User: The target is a barstar (barnase inhibitor) domain-containing protein from Odoribacter splanchnicus.

Target sequence: MKNLEFLNFPQSYQPDNAFVVHISGVHNKRELLTKLSQKLLFPNYFGFNWDALWDVLCDFEWIEDYHIVLIHDDLPALEKEDLRIYLQILDDAVEEWRAWNGEKRHNLEVVFSADSKELITELS

Starting minibinder: SKNMTREEKEAEIREIEELYAEATELGAELAAILAGDDGEQWEANAQLRAMKRALLNRRFQLEDELEEMARQ

Predicted starting complex, target first:
């Protein structure tokens, strides 16, 4: 994973001029998708599956801020295969916004705790 | 798209939104036919996601052009 950031104190990270969300205490996939939907203000048509998550992370039409920052204060306690898919989606979404050649509508920043780095690196 | 009027750009955005919705429905249908778990459905839909991404990128391009026109 080359597009995920790791910070020692993610709970204190609050960059200026950005739409910033923090998630923590996630125990399963449904809870993850629910918290993301609530915090990132996903549209009512969100379907609560991986394909739906990819669609909204590549869109963000409903958010006016250019910078969107998703911070994981702790690692979601997902089953291993679900965590691998989630991390892949996040890494790819960051790359999609970064690689866009036209006028950029958004930039996506994804942050985890430095405590999560070893496990996330092993899942790559 | 440089030679398109505001109304033509807005119409193309509507067409893109319709195609995007149709692709989303097709993805759900294919996933149901494959009868796999969510991870298997994710892998099976890779090409459809690429098409949806291209549609979204075209929509962004048109929206940028409309905003430029509004500043004049």
């Amino acid at each position: 994973m080359k597009n995920l950031e790791f910070l020692n104190f993610p709970q204190s990270y609050q960059p200026d001029n950005a739409f910033v969300v923090h998630i923590s205490g996630v125990h399963n996939k449904r809870e993850l998708l629910t918290k993301l939907s609530q915090k990132l203000l996903f549209p009512n048509y969100f379907g609560f599956n991986w394909d739906a998550l990819w669609d909204v992370l590549c869109d963000f039409e409903w958010i006016e801020d250019y910078h969107i920052v998703l911070i994981h204060d702790d690692l979601p306690a997902l089953e291993k295969e679900d965590l691998r898919i989630y991390l892949q989606i996040l890494d790819d979404a960051v790359e999609e916004w970064r690689a866009w050649n036209g006028e950029k509508r958004h930039n996506l920043e994804v942050v985890f705790s430095a405590d999560s780095k070893e496990l996330i690196t092993e899942l790559s | 798209s440089k030679n398109m009027t505001r109304e033509e750009k807005e119409a193309e955005i509507r067409e893109i939104e319709e195609l995007y919705a149709e692709a989303t429905e097709l993805g759900a249908e294919l996933a149901a036919i494959l009868a796999g778990d969510d991870g298997e459905q994710w892998e099976a839909n890779a090409q459809l996601r690429a098409m949806k991404r291209a549609l979204l990128n075209r929509r962004f391009q048109l929206e940028d052009e409309l905003e430029e026109m509004a500043r004049q």

All structures and binding effects discussed here are computed predictions, not measurements.

The first step is D38E, in the binder's second helix. The starting design has no reliable pose, so Asp38 has no assignable contacts. Predict the consequence for target engagement.

Reply: Probably no change in engagement. Glu38 keeps the charge and adds a methylene, and the binder's placement remains uncertain. The starting design stays the incumbent.

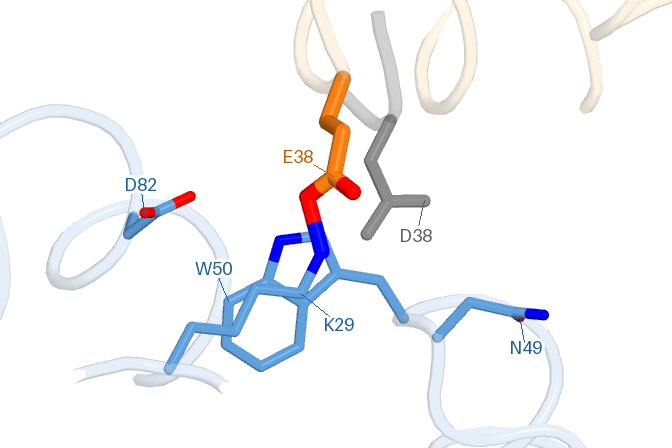
D38E near target Lys29, Asn49 and Trp50, with the old side chain gray, the new one orange and target residues blue. Only one of the repeated predictions is pictured each time, with dashes for its possible hydrogen bonds; the description keeps to bonds found in a majority of the models.

User: Binder Trp42 and Arg59, in the same helix, also lack assignable contacts. Would you expect W42Y with R59E to destabilise the complex?

Reply: No, the complex is likely stabilised, and this becomes the incumbent. A pose emerges in which Tyr42 lies against target Trp50, Trp54 and Ile89 and hydrogen-bonds to Asp92. Binder Glu59 has no lasting contact. Tyrosine plausibly suits a hydrophobic patch with a polar rim, but neither substitution is tested alone.

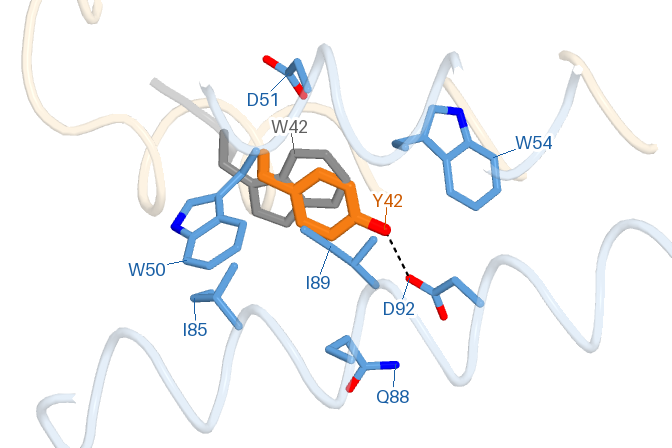
W42Y with target Trp50, Trp54, Ile89 and Asp92.

User: Binder Asp38 now forms a salt bridge with target Lys29, packs against Asn49 and Trp50, and hydrogen-bonds to the Trp50 backbone. Binder Phe60 rests on target Asn101 and Gly102. Should I prioritize D38V with F60M?

Reply: No, predicted binding falls sharply, and the pose becomes unreliable. Valine can make neither of aspartate's polar interactions, and methionine lacks the flat ring. Either loss could contribute.

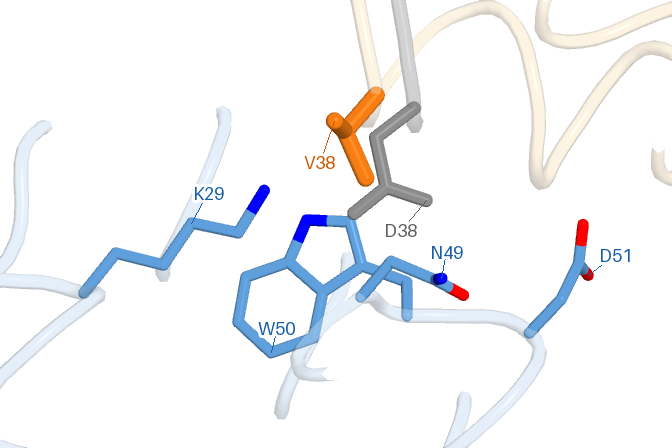
D38V with target Lys29, Asn49 and Trp50.

User: Binder Glu43 pairs with target Arg84 and touches Ile85. Choose one label for E43Y: beneficial, detrimental, or neutral.

Reply: Detrimental, by prediction, with no dependable pose left. A neutral, bulky ring probably cannot replace a carboxylate beside the target's arginine.

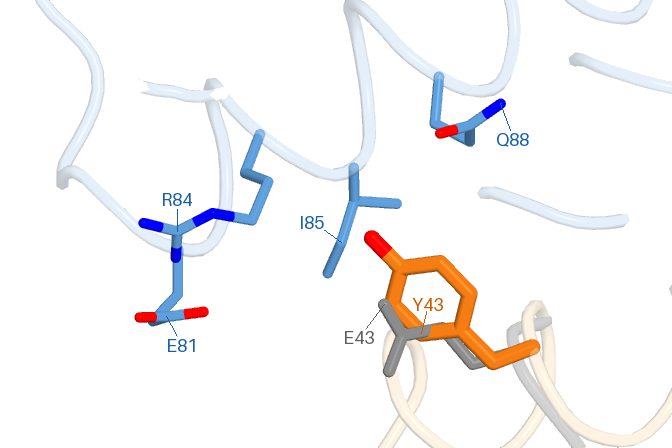
E43Y with target Arg84 and Ile85.

User: Binder Gln41 only grazes target Asp51. How would Q41N change the interaction?

Reply: It would likely weaken it, leaving the binder's placement unclear. So faint a contact does not explain the result, though asparagine is generally less favorable in helices than glutamine.

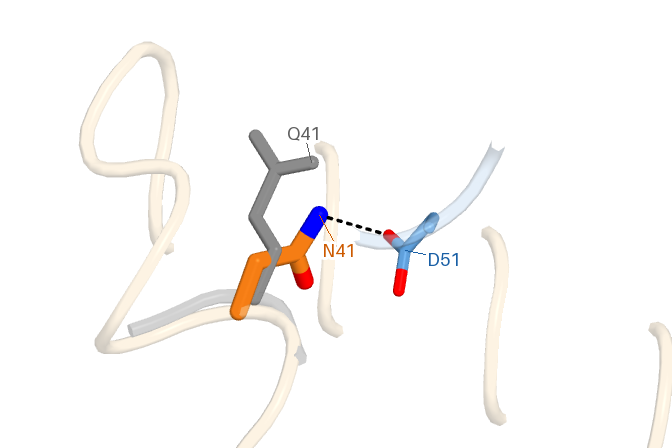
Q41N with target Asp51.

User: Binder Asp38 and Glu43 form salt bridges with target Lys29 and Arg84, respectively. Predict the consequence of D38Y with E43S.

Reply: Probably much weaker engagement, without a settled pose. Removing both acids presumably leaves two positive target side chains without partners, although the share of each is unknown.

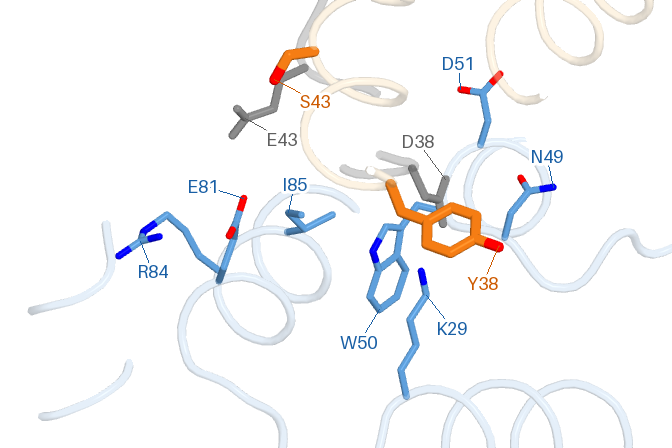
D38Y and E43S with target Lys29, Trp50, Arg84 and Ile85.

User: Would you expect Q41R with F60L to destabilise the complex? Binder Gln41 brushes target Asp51, and binder Phe60 meets the target loop at Asn101 and Gly102.

Reply: Yes, the complex is likely destabilised, and its pose is uncertain. Arginine could in principle pair with the aspartate, but no benefit shows. Leucine may cover the loop less well than a ring, though the two effects cannot be separated.

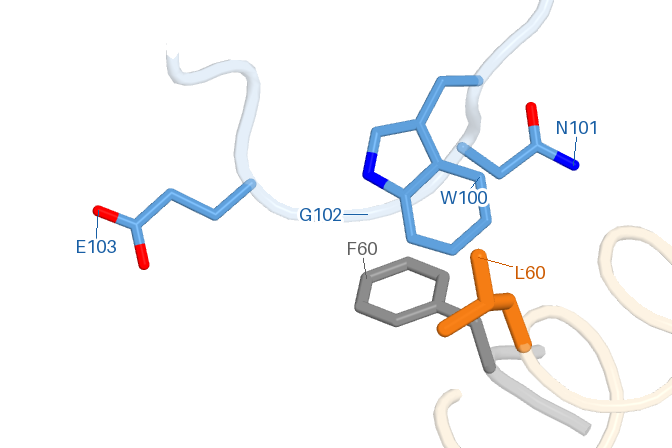
F60L with target Trp100, Asn101 and Gly102.

User: Should I prioritize F60Q alone, changing the binder ring that lies on that loop?

Reply: No, modelled binding falls and no clear pose survives. This isolates position 60 and suggests that its broad aromatic face matters, consistent with the methionine and leucine variants.

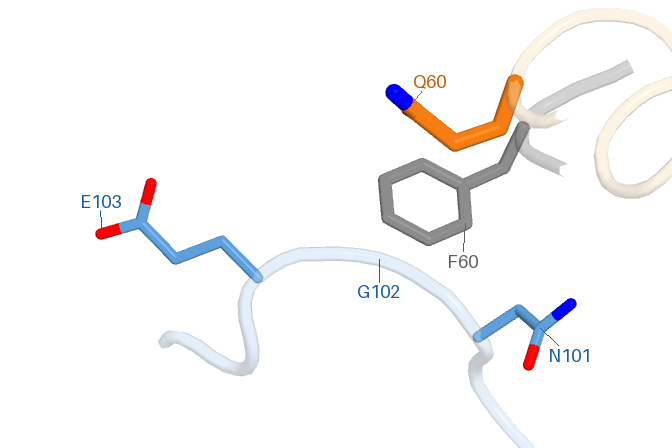
F60Q with target Asn101, Gly102 and Glu103.

User: Binder Gly39 lightly touches target Trp50 and Ile85, while binder Glu43 pairs with target Arg84. Which label fits G39W with E43Y: beneficial, detrimental, or neutral?

Reply: Detrimental in the predictions, with no trustworthy pose. Tryptophan may crowd the space that glycine leaves, but E43Y is already unfavorable alone, so G39W can only be said not to rescue it.

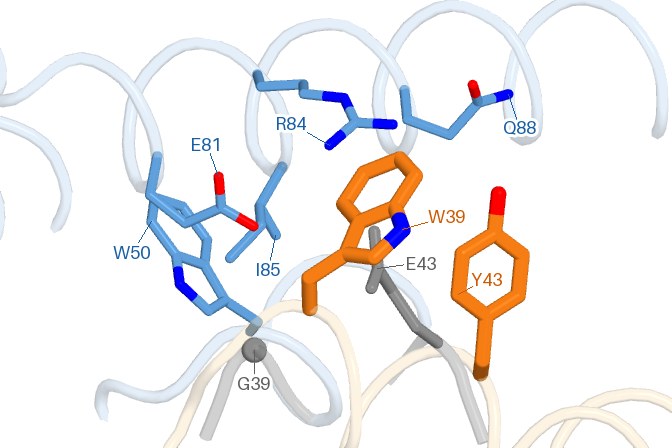
G39W and E43Y with target Trp50, Arg84 and Ile85.

User: Binder Asp38 engages target Lys29, Asn49 and Trp50, and binder Arg49 lies against target Trp54. How would D38E with R49Y change the interaction?

Reply: It would likely weaken it greatly, and the pose is no longer dependable. Glutamate may be too long for the backbone hydrogen bond, while tyrosine removes a positive charge from an acidic neighborhood. D38E's earlier neutrality says little, because that design had no defined pose to lose.

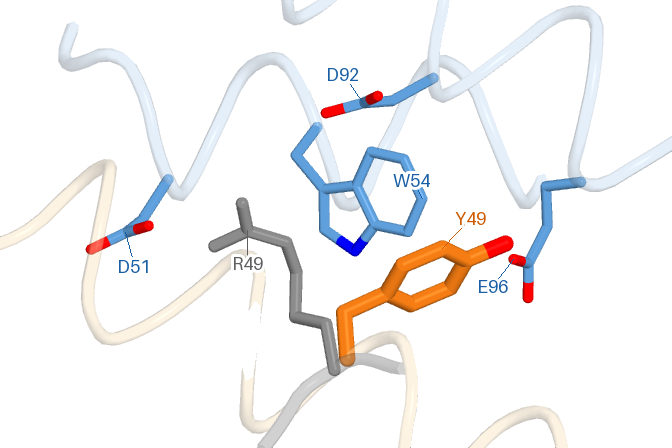
R49Y, laid onto the earlier design's pose, with target Asp51, Trp54, Asp92 and Glu96.

User: Binder Arg53 forms a salt bridge with target Glu96. Binder Asn57 touches target Asn101 and hydrogen-bonds to its backbone. Predict the consequence of R53Y with N57L.

Reply: Probably weaker engagement, with the binder's position unresolved. Tyrosine lacks the charge and leucine's side chain cannot hydrogen-bond, so either could be responsible.

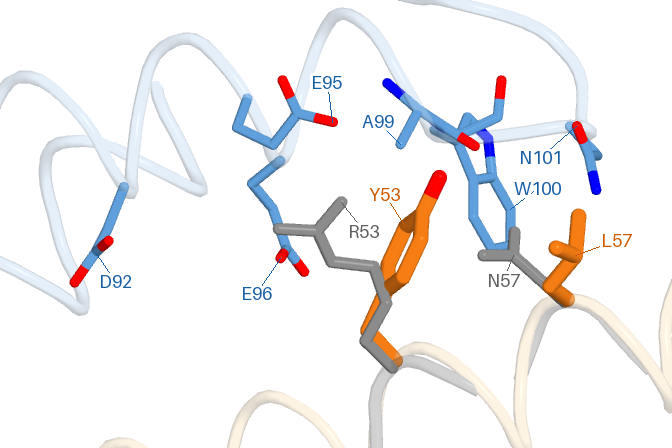
R53Y and N57L, laid onto the earlier design's pose, with target Glu96, Trp100 and Asn101.

User: Binder Leu56 sits against target Trp100. Would you expect L56M to destabilise the complex?

Reply: No, complex stability likely stays about the same. Met56 meets the same tryptophan, suggesting that these similarly sized hydrophobic side chains are interchangeable in this pose. The incumbent keeps leucine.

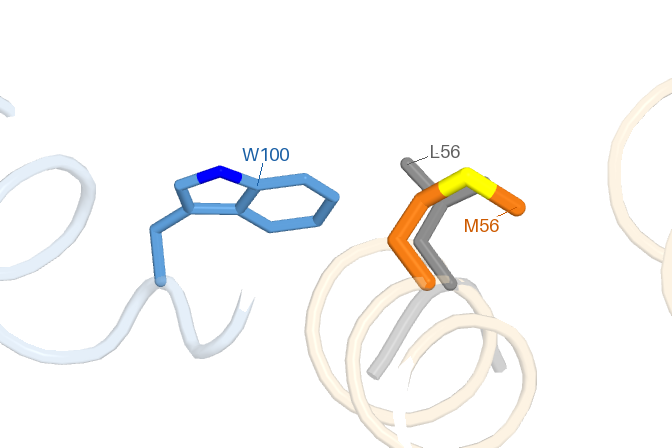
L56M with target Trp100.

User: Binder Asn57 hydrogen-bonds to the backbone of target Asn101, and binder Glu59 has no persistent partner. Should I prioritize N57W with E59R?

Reply: Yes, predicted binding rises greatly, making this the incumbent. Trp57 packs against target Trp100, and the restored Arg59 forms a salt bridge with target Glu61. Aromatic packing and charge pairing may both help.

The pose also shifts. Binder Asn45 gains a hydrogen bond and Arg49 a salt bridge to target Asp51, and binder Asp38 adds packing against target Lys29. Binder Tyr42 loses target Trp54 and Asp92, and binder Glu43 loses its bridge to target Arg84. Arg59's return suggests that W42Y, which stays, may have mattered more than R59E earlier.

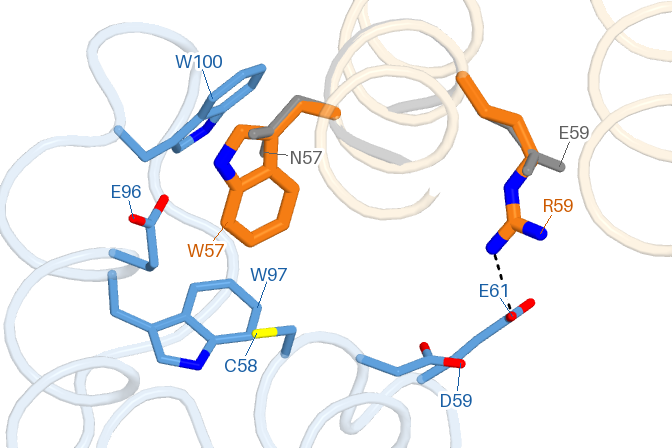
N57W and E59R, with the old binder laid onto the new pose, near target Glu61 and Trp100.

User: Binder Lys52 pairs with target Asp55, and binder Glu63 with target Arg105. Is K52E with E63Q beneficial, detrimental, or neutral?

Reply: Strongly detrimental, as modelled, and the pose becomes uncertain. Glu52 would put acid against acid, while Gln63 gives up the charge facing the arginine. Both plausibly hurt.

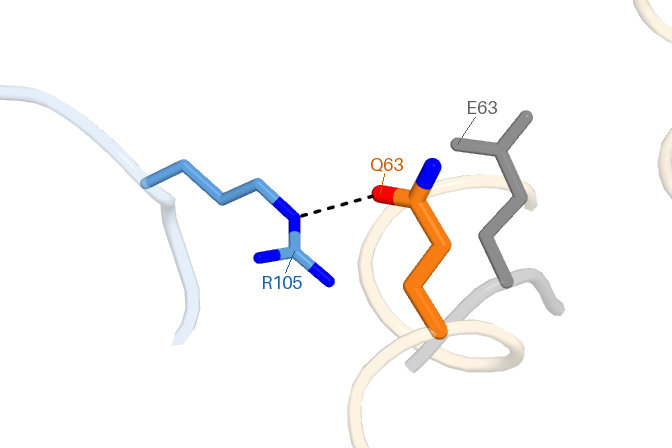
E63Q with target Arg105.

User: Binder Glu17, in the first helix, makes no sustained contact with the target. How would E17K change the interaction?

Reply: It would likely strengthen it, and this becomes the incumbent. Lys17 has no stable contact either. Elsewhere, binder Tyr20 gains packing and a hydrogen bond with target Asp55, while binder Leu56 leaves target Asp59. The effect seems indirect, perhaps a better charge match to this acidic surface.

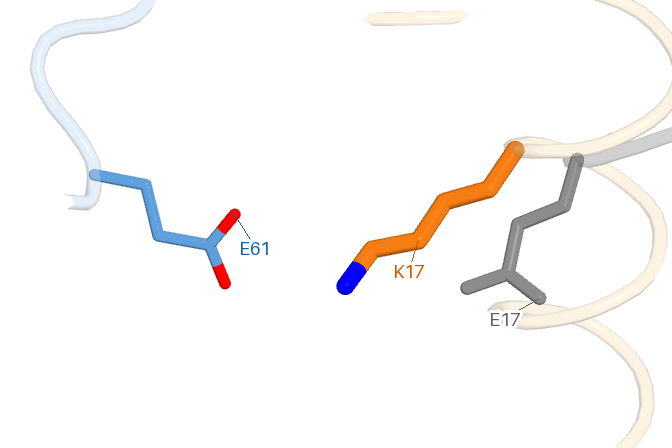
E17K with target Glu61.

User: Binder Tyr42 now contacts target Trp50, Asp51, Ile85 and Ile89, and binder Glu63 still pairs with target Arg105. Predict the consequence of Y42S with E63D.

Reply: Probably far weaker engagement, with no reliable pose. Serine is too small to cover the hydrophobic patch, and aspartate may fall short of the arginine. Neither explanation is tested separately.

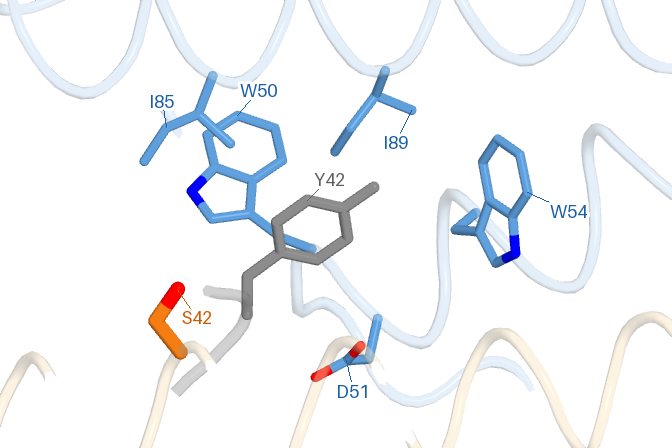
Y42S, laid onto the earlier design's pose, with target Trp50, Asp51, Ile85 and Ile89.

User: Would you expect Y42W with Q61E to destabilise the complex? Binder Tyr42 covers that same patch, and binder Gln61 just skims target Trp100.

Reply: Yes, it is likely destabilised substantially. Trp42 still packs against target Trp50, Asp51 and Ile89, exchanging Ile85 for Trp54, and Glu61 still skims target Trp100. These contacts hardly explain so large a drop. The bigger ring may fit less well, or the added negative charge may be unwelcome.

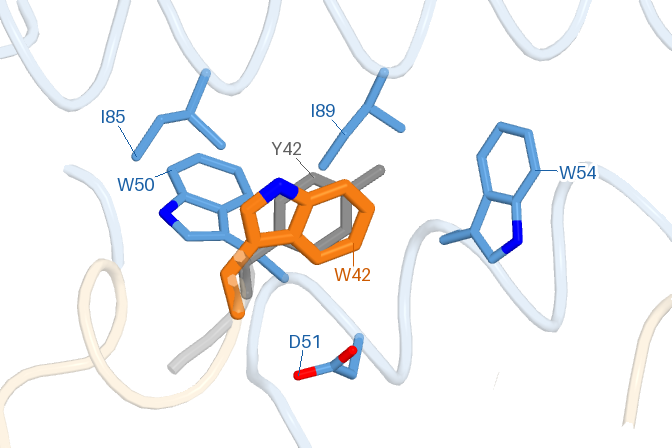
Y42W with target Trp50, Trp54, Ile85 and Ile89.

User: Binder Leu56 now rests against target Cys58. Should I prioritize L56K?

Reply: Yes, predicted binding rises, and this becomes the incumbent. Lys56 hydrogen-bonds to the backbone of target Cys58 and both packs against and forms a salt bridge with Glu96. Lysine probably suits this spot because it keeps a hydrocarbon stem while adding a charged tip.

Binder Lys52 also gains packing against target Trp54, and binder Asp64 no longer has a like-charge encounter with target Glu103. Binder Tyr20 loses its packing on target Asp55 but keeps the hydrogen bond.

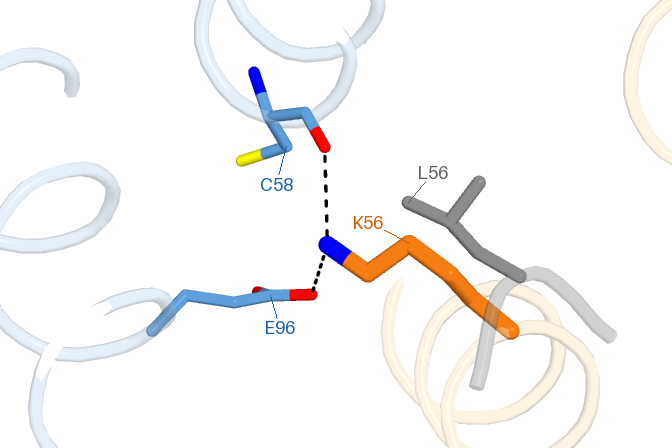
L56K with target Cys58 and Glu96.

User: Which design is best overall, and what does this target want from a binder?

Reply: The best carries E17K, W42Y, L56K and N57W, with position 59 back at arginine. It is predicted to bind far better than the start, with a confidently modelled interface.

Final sequence: SKNMTREEKEAEIREIKELYAEATELGAELAAILAGDDGEQYEANAQLRAMKRALKWRRFQLEDELEEMARQ

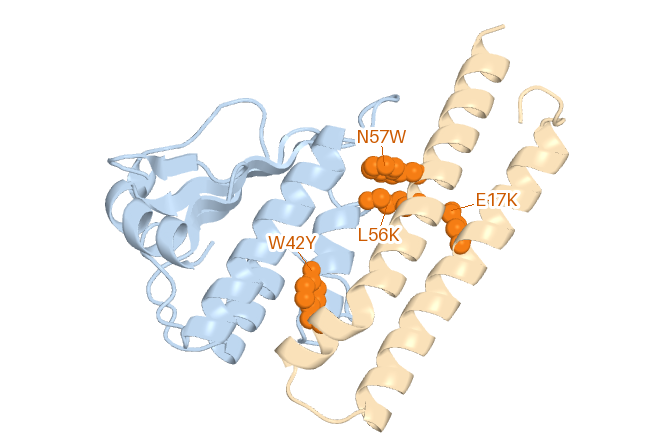
The final complex, with the target pale blue, the binder pale orange and side chains that differ from the start as orange spheres.

The predictions favor a long second helix with aromatic contacts in two regions. Binder Tyr42 covers target Trp50, Ile85 and Ile89. Farther along, binder Trp57 meets target Ala99 and Trp100, and binder Phe60 meets target Trp97, Trp100 and Arg105.

Between them, they favor positive side chains. Binder Arg49, Lys52, Arg53 and Lys56 pair with target Asp51, Asp55 and Glu96, supported by hydrogen bonds from binder Asn45 and Tyr20. Lysine is also preferred to glutamate at binder position 17, without a direct contact.

At the ends, they favor acids. Binder Asp38 pairs with target Lys29, binder Glu43 again pairs with target Arg84, and binder Glu63 and Asp64 pair with target Arg105.

The predictions argue against removing or reversing these charges, changing the length of the acids at 38 and 63, replacing Tyr42 or Phe60, and shortening Gln41. Much of that evidence comes from paired substitutions, so the clearest individual warnings are E43Y, Q41N and F60Q, all from before the pose shifted.